Designing a minibinder for a UbiC transcription regulator-associated domain

The target is a UbiC transcription regulator-associated domain-containing protein from Actinomycetes.

Target sequence: MVFIERLRYLGDLPLSLDLTYLVPDIGTEVLGHALESEDVFPLIEQVSGQPLGSASLALEAIPADPHTAATLQLPDGAALLMLERLTSLDDGRPVDLEYIRMRGDRITMRGSLTRSST

Starting binder sequence: MRTLTVEVEYGDWTMRLEIELDDFDDDMILTLAQIAIGEGARALLEAGGVPDGEELEMTAKVSVDDEEPEEYDVTAKMEDGRMDMEVTRRR

Predicted structure:
């Protein structure tokens, strides 16, 4: 596995700490790119010659450990959204495993739940 | 500023979520869309009274502003506060 750790920003604000594990054949080629300036998913498609097809995801809220809190400039124990994502190519081959710890205080979702009565 | 819209459907239920997009890059917008699908799925499982650990199949539509929505098949379950899901692009 090829391992990449990135600190992602929203402007000057640290937004998430992302851990990425890539299969060796793809990961070796991806490391040849400027990862600070390029999105990873398009690189995977470029290197593999295939589109991405599906993802398996797990989402949960967790309290920040001290290292993550310090890195994201949050109080100890601040709420994080933890996303585990396994992404597969269109042919079903799993290629990218990620653990994303995102601060919970900069994203607002507004929603409505409706039910069709007819 | 752009708006990300996610609509999750199961049976007669629809959960529509909107997120205002600030300086997010495209990978982060995709991540936010997946998070919103998960939150929508959680709302539908709760509204339907679906027990923890039981999987349901749903559909989701994702769009930015007035762009053509991308459609997804979603299998989702809640277990001990964790949303587990499988998301597959239809197009």
């Amino acid at each position: 596995m090829v391992f990449i750790e990135r600190l992602r920003y929203l402007g000057d604000l640290p937004l998430s700490l992302d851990l990425t594990y890539l299969v060796p054949d793809i990961g070796t080629e991806v490391l040849g790119h400027a990862l600070e300036s390029e999105d990873v998913f398009p690189l995977i498609e470029q290197v593999s010659g295939q589109p991405l097809g599906s993802a398996s995801l797990a989402l949960e809220a967790i309290p920040a450990d001290p290292h993550t809190a310090a890195t994201l400039q949050l109080p100890d124990g601040a709420a994080l959204l933890m996303l585990e994502r396994l992404t597969s190519l269109d042919d079903g081959r799993p290629v990218d495993l990620e653990y994303i710890r995102m601060r919970g205080d900069r994203i607002t979702m507004r929603g409505s739940l409706t039910r069709s009565s007819t | 500023m752009r708006t990300l819209t996610v609509e999750v459907e199961y049976g007669d239920w629809t959960m529509r979520l909107e997120i205002e997009l600030d300086d997010f890059d495209d990978d982060m917008i995709l991540t936010l869309a997946q998070i919103a699908i998960g939150e929508g799925a959680r709302a539908l499982l709760e509204a339907g009274g679906v027990p923890d650990g039981e999987e349901l199949e749903m559909t989701a539509k994702v769009s930015v502003d007035d762009e053509e929505p991308e459609e997804y098949d979603v299998t989702a379950k809640m277990e001990d506060g964790r949303m587990d899901m499988e998301v597959t692009r239809r197009r």

All structures and outcomes here are computed by a structural model: plausible, but untested by experiment.

1. The mutant D84→L alters a residue in the binder's fifth strand that only grazes the target's L57 and A58. Computed binding goes up, and this mutant becomes the current lead. L84 rests against A58, while the binder's R82 loses its contact with that alanine. Leucine probably suits the nonpolar methyl group of A58 better than a charged carboxylate does.

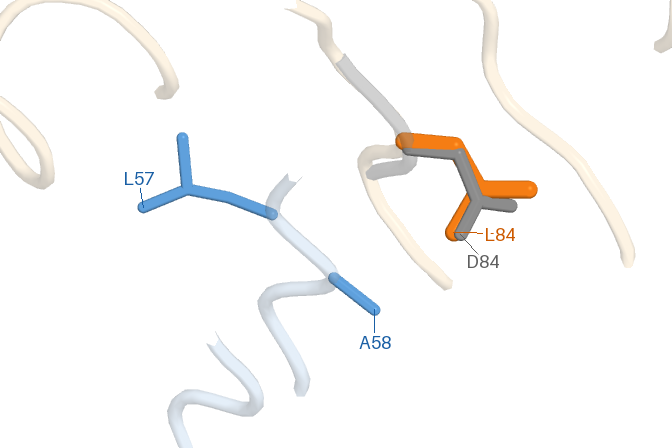
D84→L beside the target's L57 and A58, with the old side chain gray, the new one orange and target residues blue. Each close-up shows one of several predicted models, with close polar atoms joined by dashes; a bond that most other predictions lack is treated as absent in the text.

2. In the binder's second strand, I19 lies against the target's M109. With I19→V, predicted binding is about the same, so the current lead stays. Valine still reaches M109, although the binder's E39 and E86 lose their packing against the target's M109 and S56, respectively. Isoleucine's extra carbon seems dispensable.

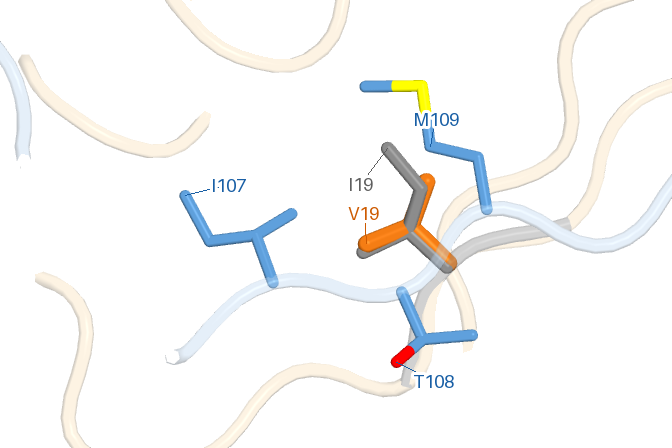
I19→V with the target's I107, T108 and M109.

3. L30→N puts a polar amide in the binder's first helix, where leucine leans on the target's F41. Computed binding hardly moves, and the replacement is not kept. Asparagine also meets the aromatic ring, suggesting that this contact does not require a hydrophobic side chain.

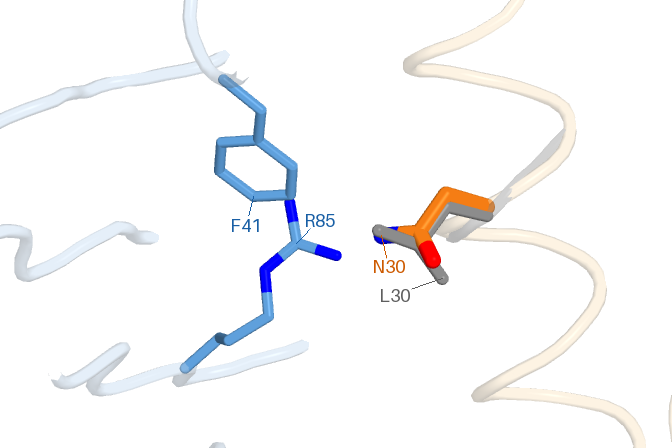
L30→N near the target's F41 and R85.

4. Next comes R16→L, at a second-strand residue whose backbone hydrogen-bonds to the backbone of the target's S112. The current lead stands, with predicted binding essentially unchanged. Leucine makes the same bond. Strands pair through main-chain atoms, which probably explains why so different a side chain is tolerated.

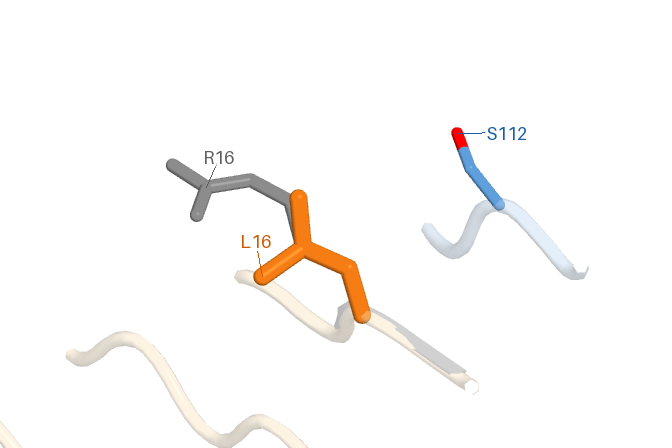
R16→L opposite the target's S112.

5. The binder's loop residue D12 shares a backbone hydrogen bond with the target's S116. D12→S leaves computed binding level and is set aside. Serine preserves that link and adds a hydrogen bond to the target's R115. The addition may gain little because water competes for polar groups.

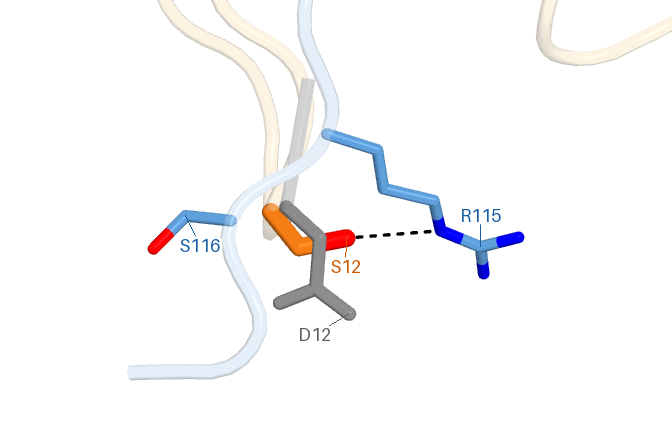
D12→S with the target's R115 and S116.

6. V87→T swaps a methyl for a hydroxyl in the fifth strand, where valine pairs with the backbone of the target's A55 and touches L57. Predicted binding is neither stronger nor weaker, and valine stays. Threonine holds the pairing but loses L57, and the binder's E86 lets go of the target's S56. The backbone bond appears to matter more than these side-chain contacts.

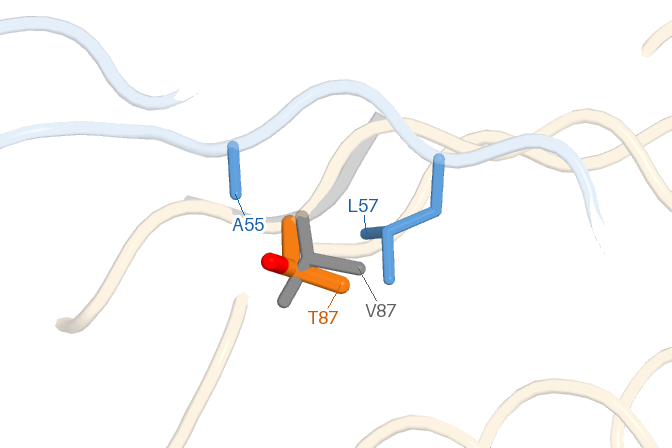
V87→T beside the target's A55 and L57.

7. D25→S lies in the loop before the binder's first helix. The aspartate forms a salt bridge with the target's R8 but also presses against the target's negatively charged D39. Predicted binding is stronger, and this mutant, which also carries L84, is now the current lead. S25 hydrogen-bonds to both R8 and D39. The binder's D26 and D27 gain backbone hydrogen bonds to D39, and D26 no longer holds its charge close to it, though the binder's M28 and L32 lose touch with the target's M102. Easing repulsion and building this network probably outweigh the lost salt bridge.

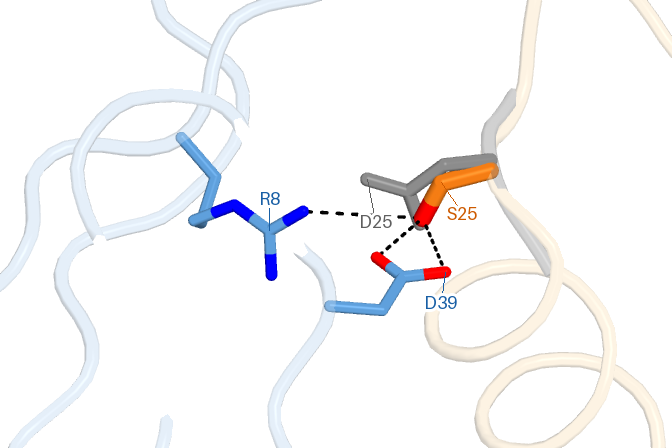
D25→S with the target's R8 and D39.

8. In the first helix, L32 contacts the target's I107. The mutant L32→M shows no real change in computed binding and is not carried forward. Methionine keeps I107 and also reaches the target's M102. Either hydrophobic side chain seems adequate, and the wider reach brings no evident advantage.

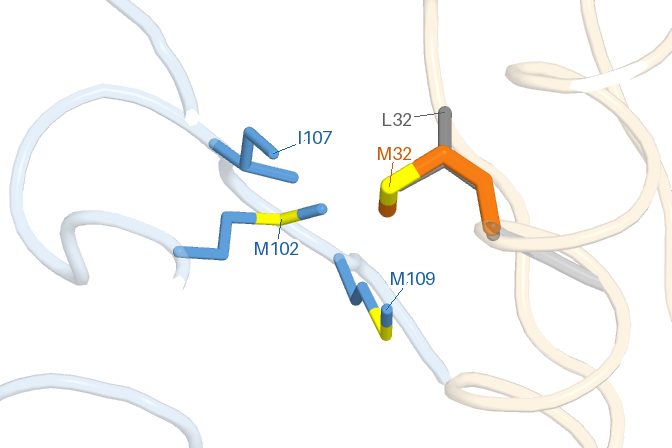
L32→M among the target's M102, I107 and M109.

9. E39→A shortens a binder helix residue that lies against the target's M109. Computed binding holds steady, as does the current lead. Alanine still touches the methionine, although the binder's I35 and A36 no longer do. Glutamate's carboxylate probably contributes little beside this nonpolar partner.

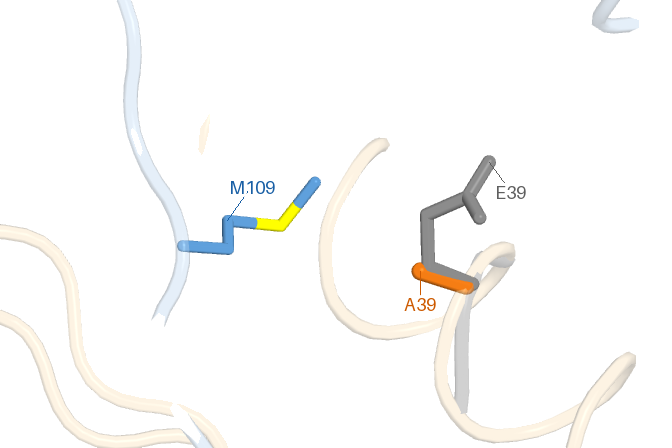
E39→A next to the target's M109.

10. At the start of the binder's helix, D26 makes a backbone hydrogen bond to the target's D39. After D26→E, predicted binding is much as before, so aspartate remains. Glutamate keeps both the bond and the charge, and its extra length presumably matters little to a main-chain interaction.

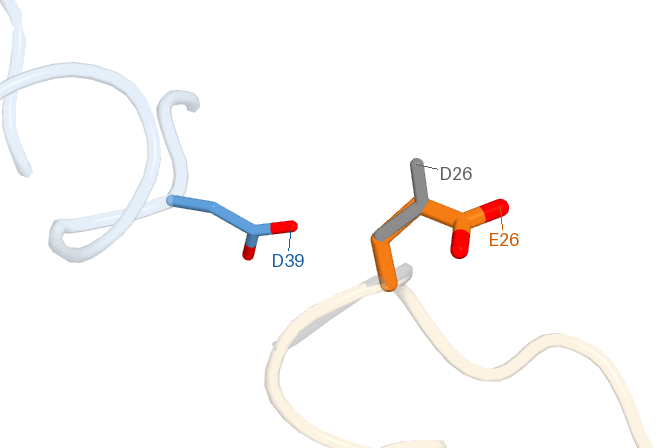
D26→E beside the target's D39.

11. R82→Y changes a fifth-strand arginine that, in the current lead, rests against the target's E60. Computed binding goes down, and the replacement is rejected. Tyrosine keeps the contact and even hydrogen-bonds to E60, so the contacts alone do not explain the drop. One possibility is that a positive charge suits this acidic neighbor better than a neutral ring.

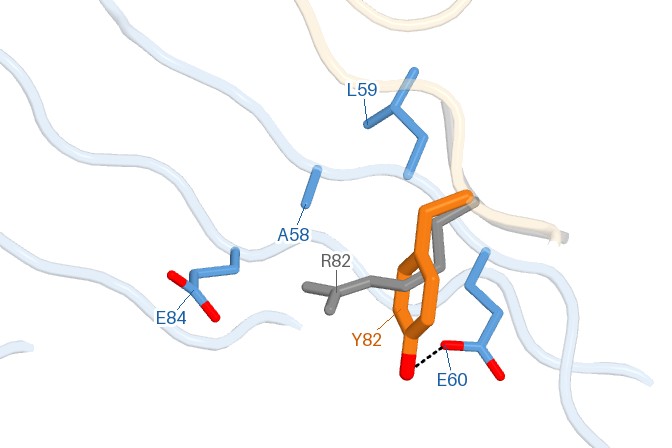
R82→Y near the target's A58, L59, E60 and E84.

12. The binder's L17, in the second strand, only brushes the target's M109, R110 and G111. L17→N makes little difference to predicted binding and is left behind. Asparagine settles against M109 while the binder's I35 loses that contact, perhaps an even trade.

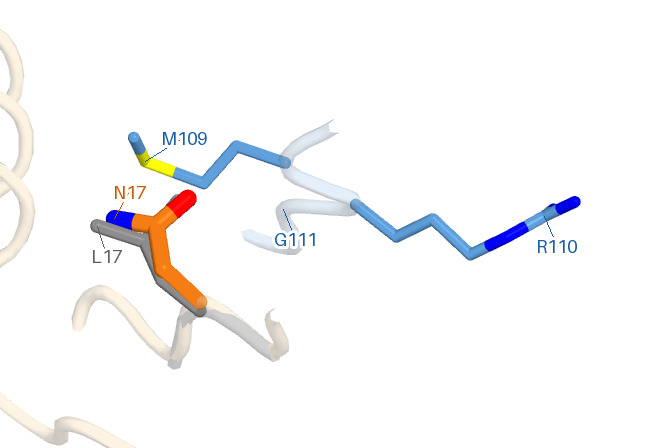
L17→N facing the target's M109, R110 and G111.

13. R89→N affects a fifth-strand residue that hydrogen-bonds to the backbone of the target's L52 and pairs, main chain to main chain, with G53. Computed binding stays about where it was, and arginine is retained. Asparagine preserves these bonds and fits snugly against G53, so arginine's length and charge seem unnecessary.

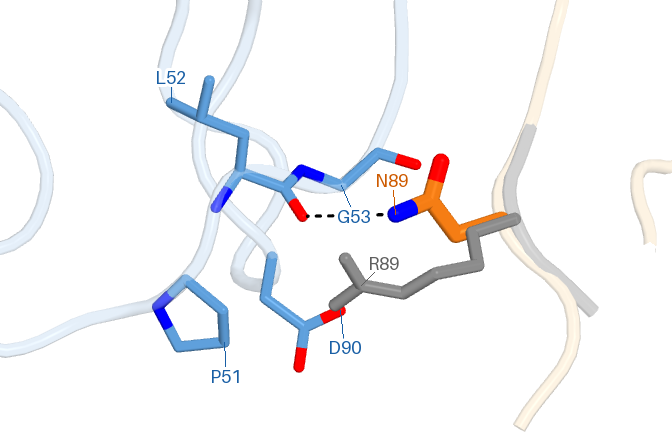
R89→N with the target's P51, L52, G53 and D90.

14. The binder's S25 hydrogen-bonds to the target's R8 and D39. With S25→N, predicted binding is weaker, and the current lead keeps its serine. Asparagine makes only glancing contact with either partner. The binder's D26 and D27 lose their backbone bonds to D39, and the charge of D26 moves close to it again. Asparagine is shaped much like the original aspartate, so removing the charge is apparently not enough: the side chain must also fit the network.

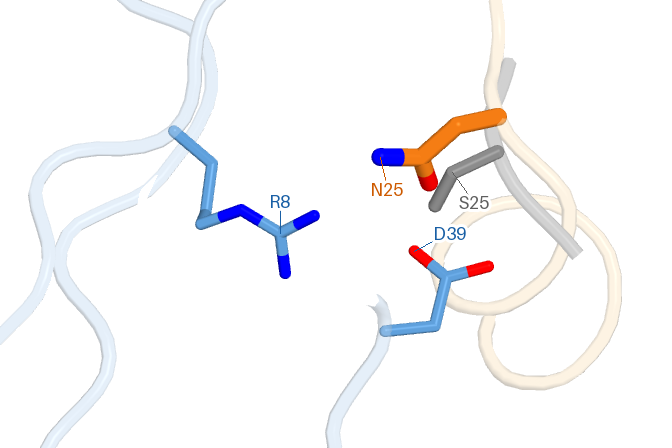
S25→N with the target's R8 and D39.

15. I35→R introduces a charge where the binder's helix meets a hydrophobic patch formed by the target's L81, L83, M102 and M109. No clear shift in computed binding follows, and isoleucine stays. Arginine loses L83 but keeps the rest, while the binder's L32 regains M102. The hydrocarbon stem of arginine may stand in for isoleucine.

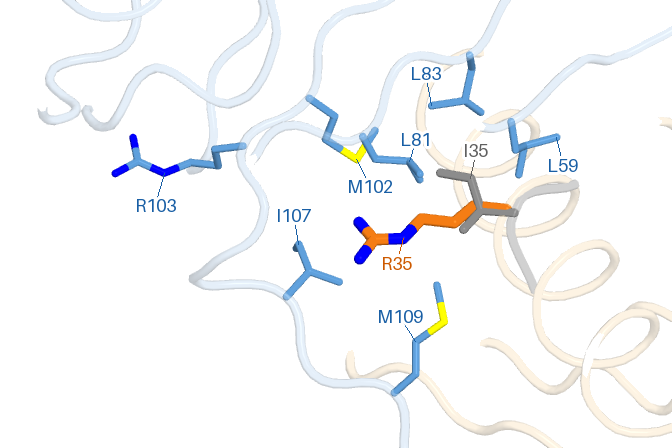
I35→R among the target's L59, L81, L83, M102, R103, I107 and M109.

16. S25→T adds a methyl to the binder serine that links the target's R8 and D39. Predicted binding is comparable, leaving the current lead in place. Threonine bonds to D39 but no longer to R8. Together with the aspartate and asparagine results, this suggests that a small side chain offering a hydroxyl to D39 is what counts.

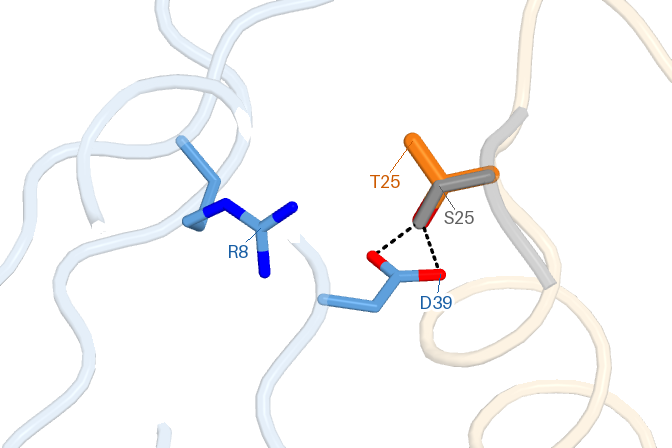
S25→T with the target's R8 and D39.

17. D27→A trims a helix residue that hydrogen-bonds to the backbone of the target's V40 and F41, touches D39 and F41, and makes a backbone bond to D39 despite their like charges. Computed binding goes down, so D27 is kept. Alanine retains only a touch on D39, and the binder's S25 loses its bonds to R8 and D39. The aspartate probably anchors this whole region, which would outweigh the repulsion it brings.

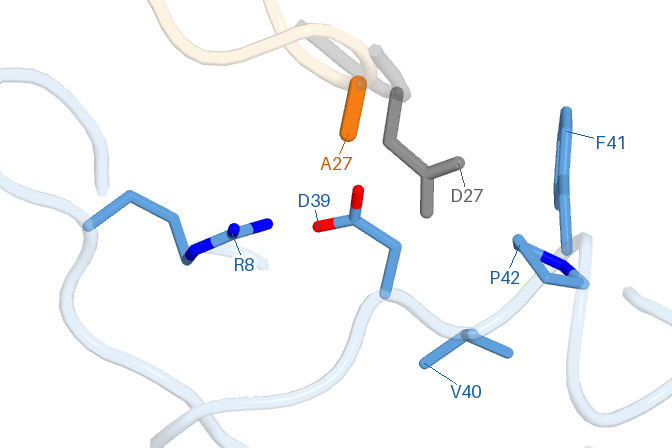
D27→A near the target's R8, D39, V40, F41 and P42.

18. I19→L moves the branch point of the second-strand side chain that contacts the target's M109. The mutant is on a par with the current lead in predicted binding and is not adopted. Leucine meets M109 just as isoleucine and valine do, so the exact aliphatic shape appears unimportant.

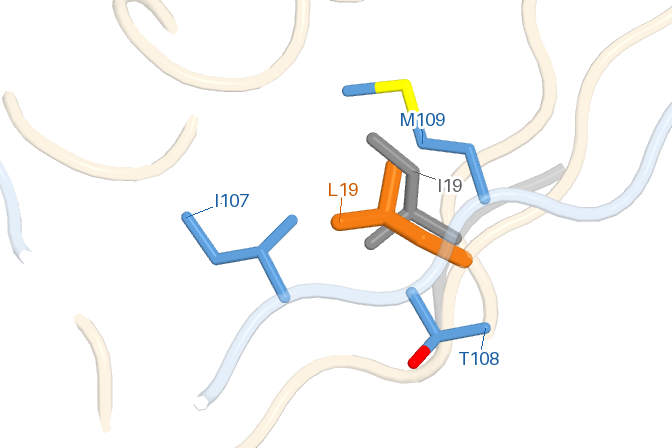
I19→L with the target's I107, T108 and M109.

19. R89→Q replaces the binder arginine that bonds to the backbone of the target's L52 and G53. Computed binding is effectively unchanged, and the current lead holds. Glutamine loses the L52 bond but keeps the pairing with G53. That pairing, common to arginine, asparagine and glutamine, is probably this position's main contribution.

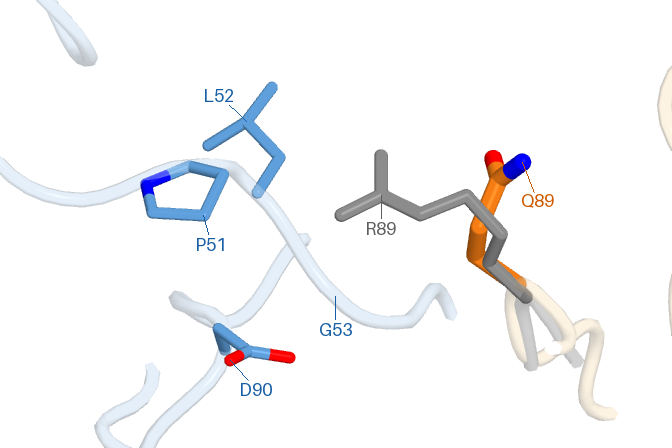
R89→Q with the target's P51, L52, G53 and D90.

The best design overall is the mutant from step 7, carrying D84→L and D25→S. Its predicted binding is far stronger than that of the starting binder, and its interface is modelled with confidence.

Final binder sequence: MRTLTVEVEYGDWTMRLEIELDDFSDDMILTLAQIAIGEGARALLEAGGVPDGEELEMTAKVSVDDEEPEEYDVTAKMEDGRMLMEVTRRR

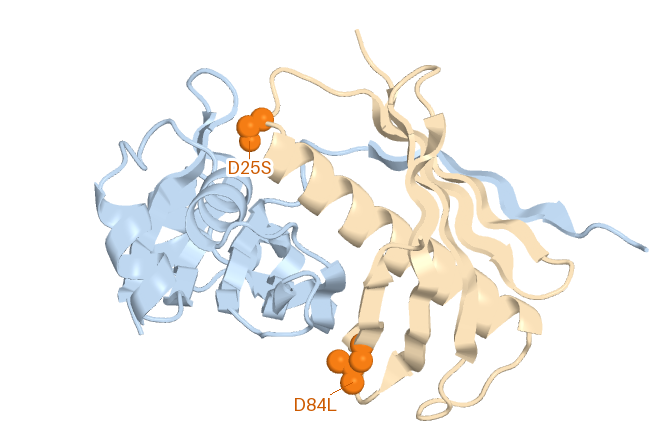
The final complex, with the target pale blue, the binder pale orange and side chains that differ from the start as orange spheres.

The predictions favor a binder that pairs with two target strands. Binder residues 12, 14, 16 and 18 follow the target's backbone from S116 to R110, while 83, 85, 87 and 89 follow it from L59 to G53. The side chains tested at these pairing positions can vary. Alongside them, a nonpolar leucine at binder position 84 is preferred to aspartate over the target's A58, and arginine at 82 is preferred to tyrosine beside the target's E60.

The binder's helix covers the target's hydrophobic L81, L83, M102, I107 and M109, chiefly through L32 and I35, with I19 adding to the M109 contact from the second strand. Side chains with ample hydrocarbon serve here, and none of the alternatives tried improves predicted binding. The binder's T31 and Q34 hydrogen-bond to the target's R85, though their importance is untested.

The most selective region in the model surrounds the target's D39. It favors serine or threonine at binder position 25 and aspartate at 27, bonded to the backbone of the target's V40 and F41. The predictions argue against aspartate or asparagine at 25, and against removing the acid at 27 merely because it lies near a like charge.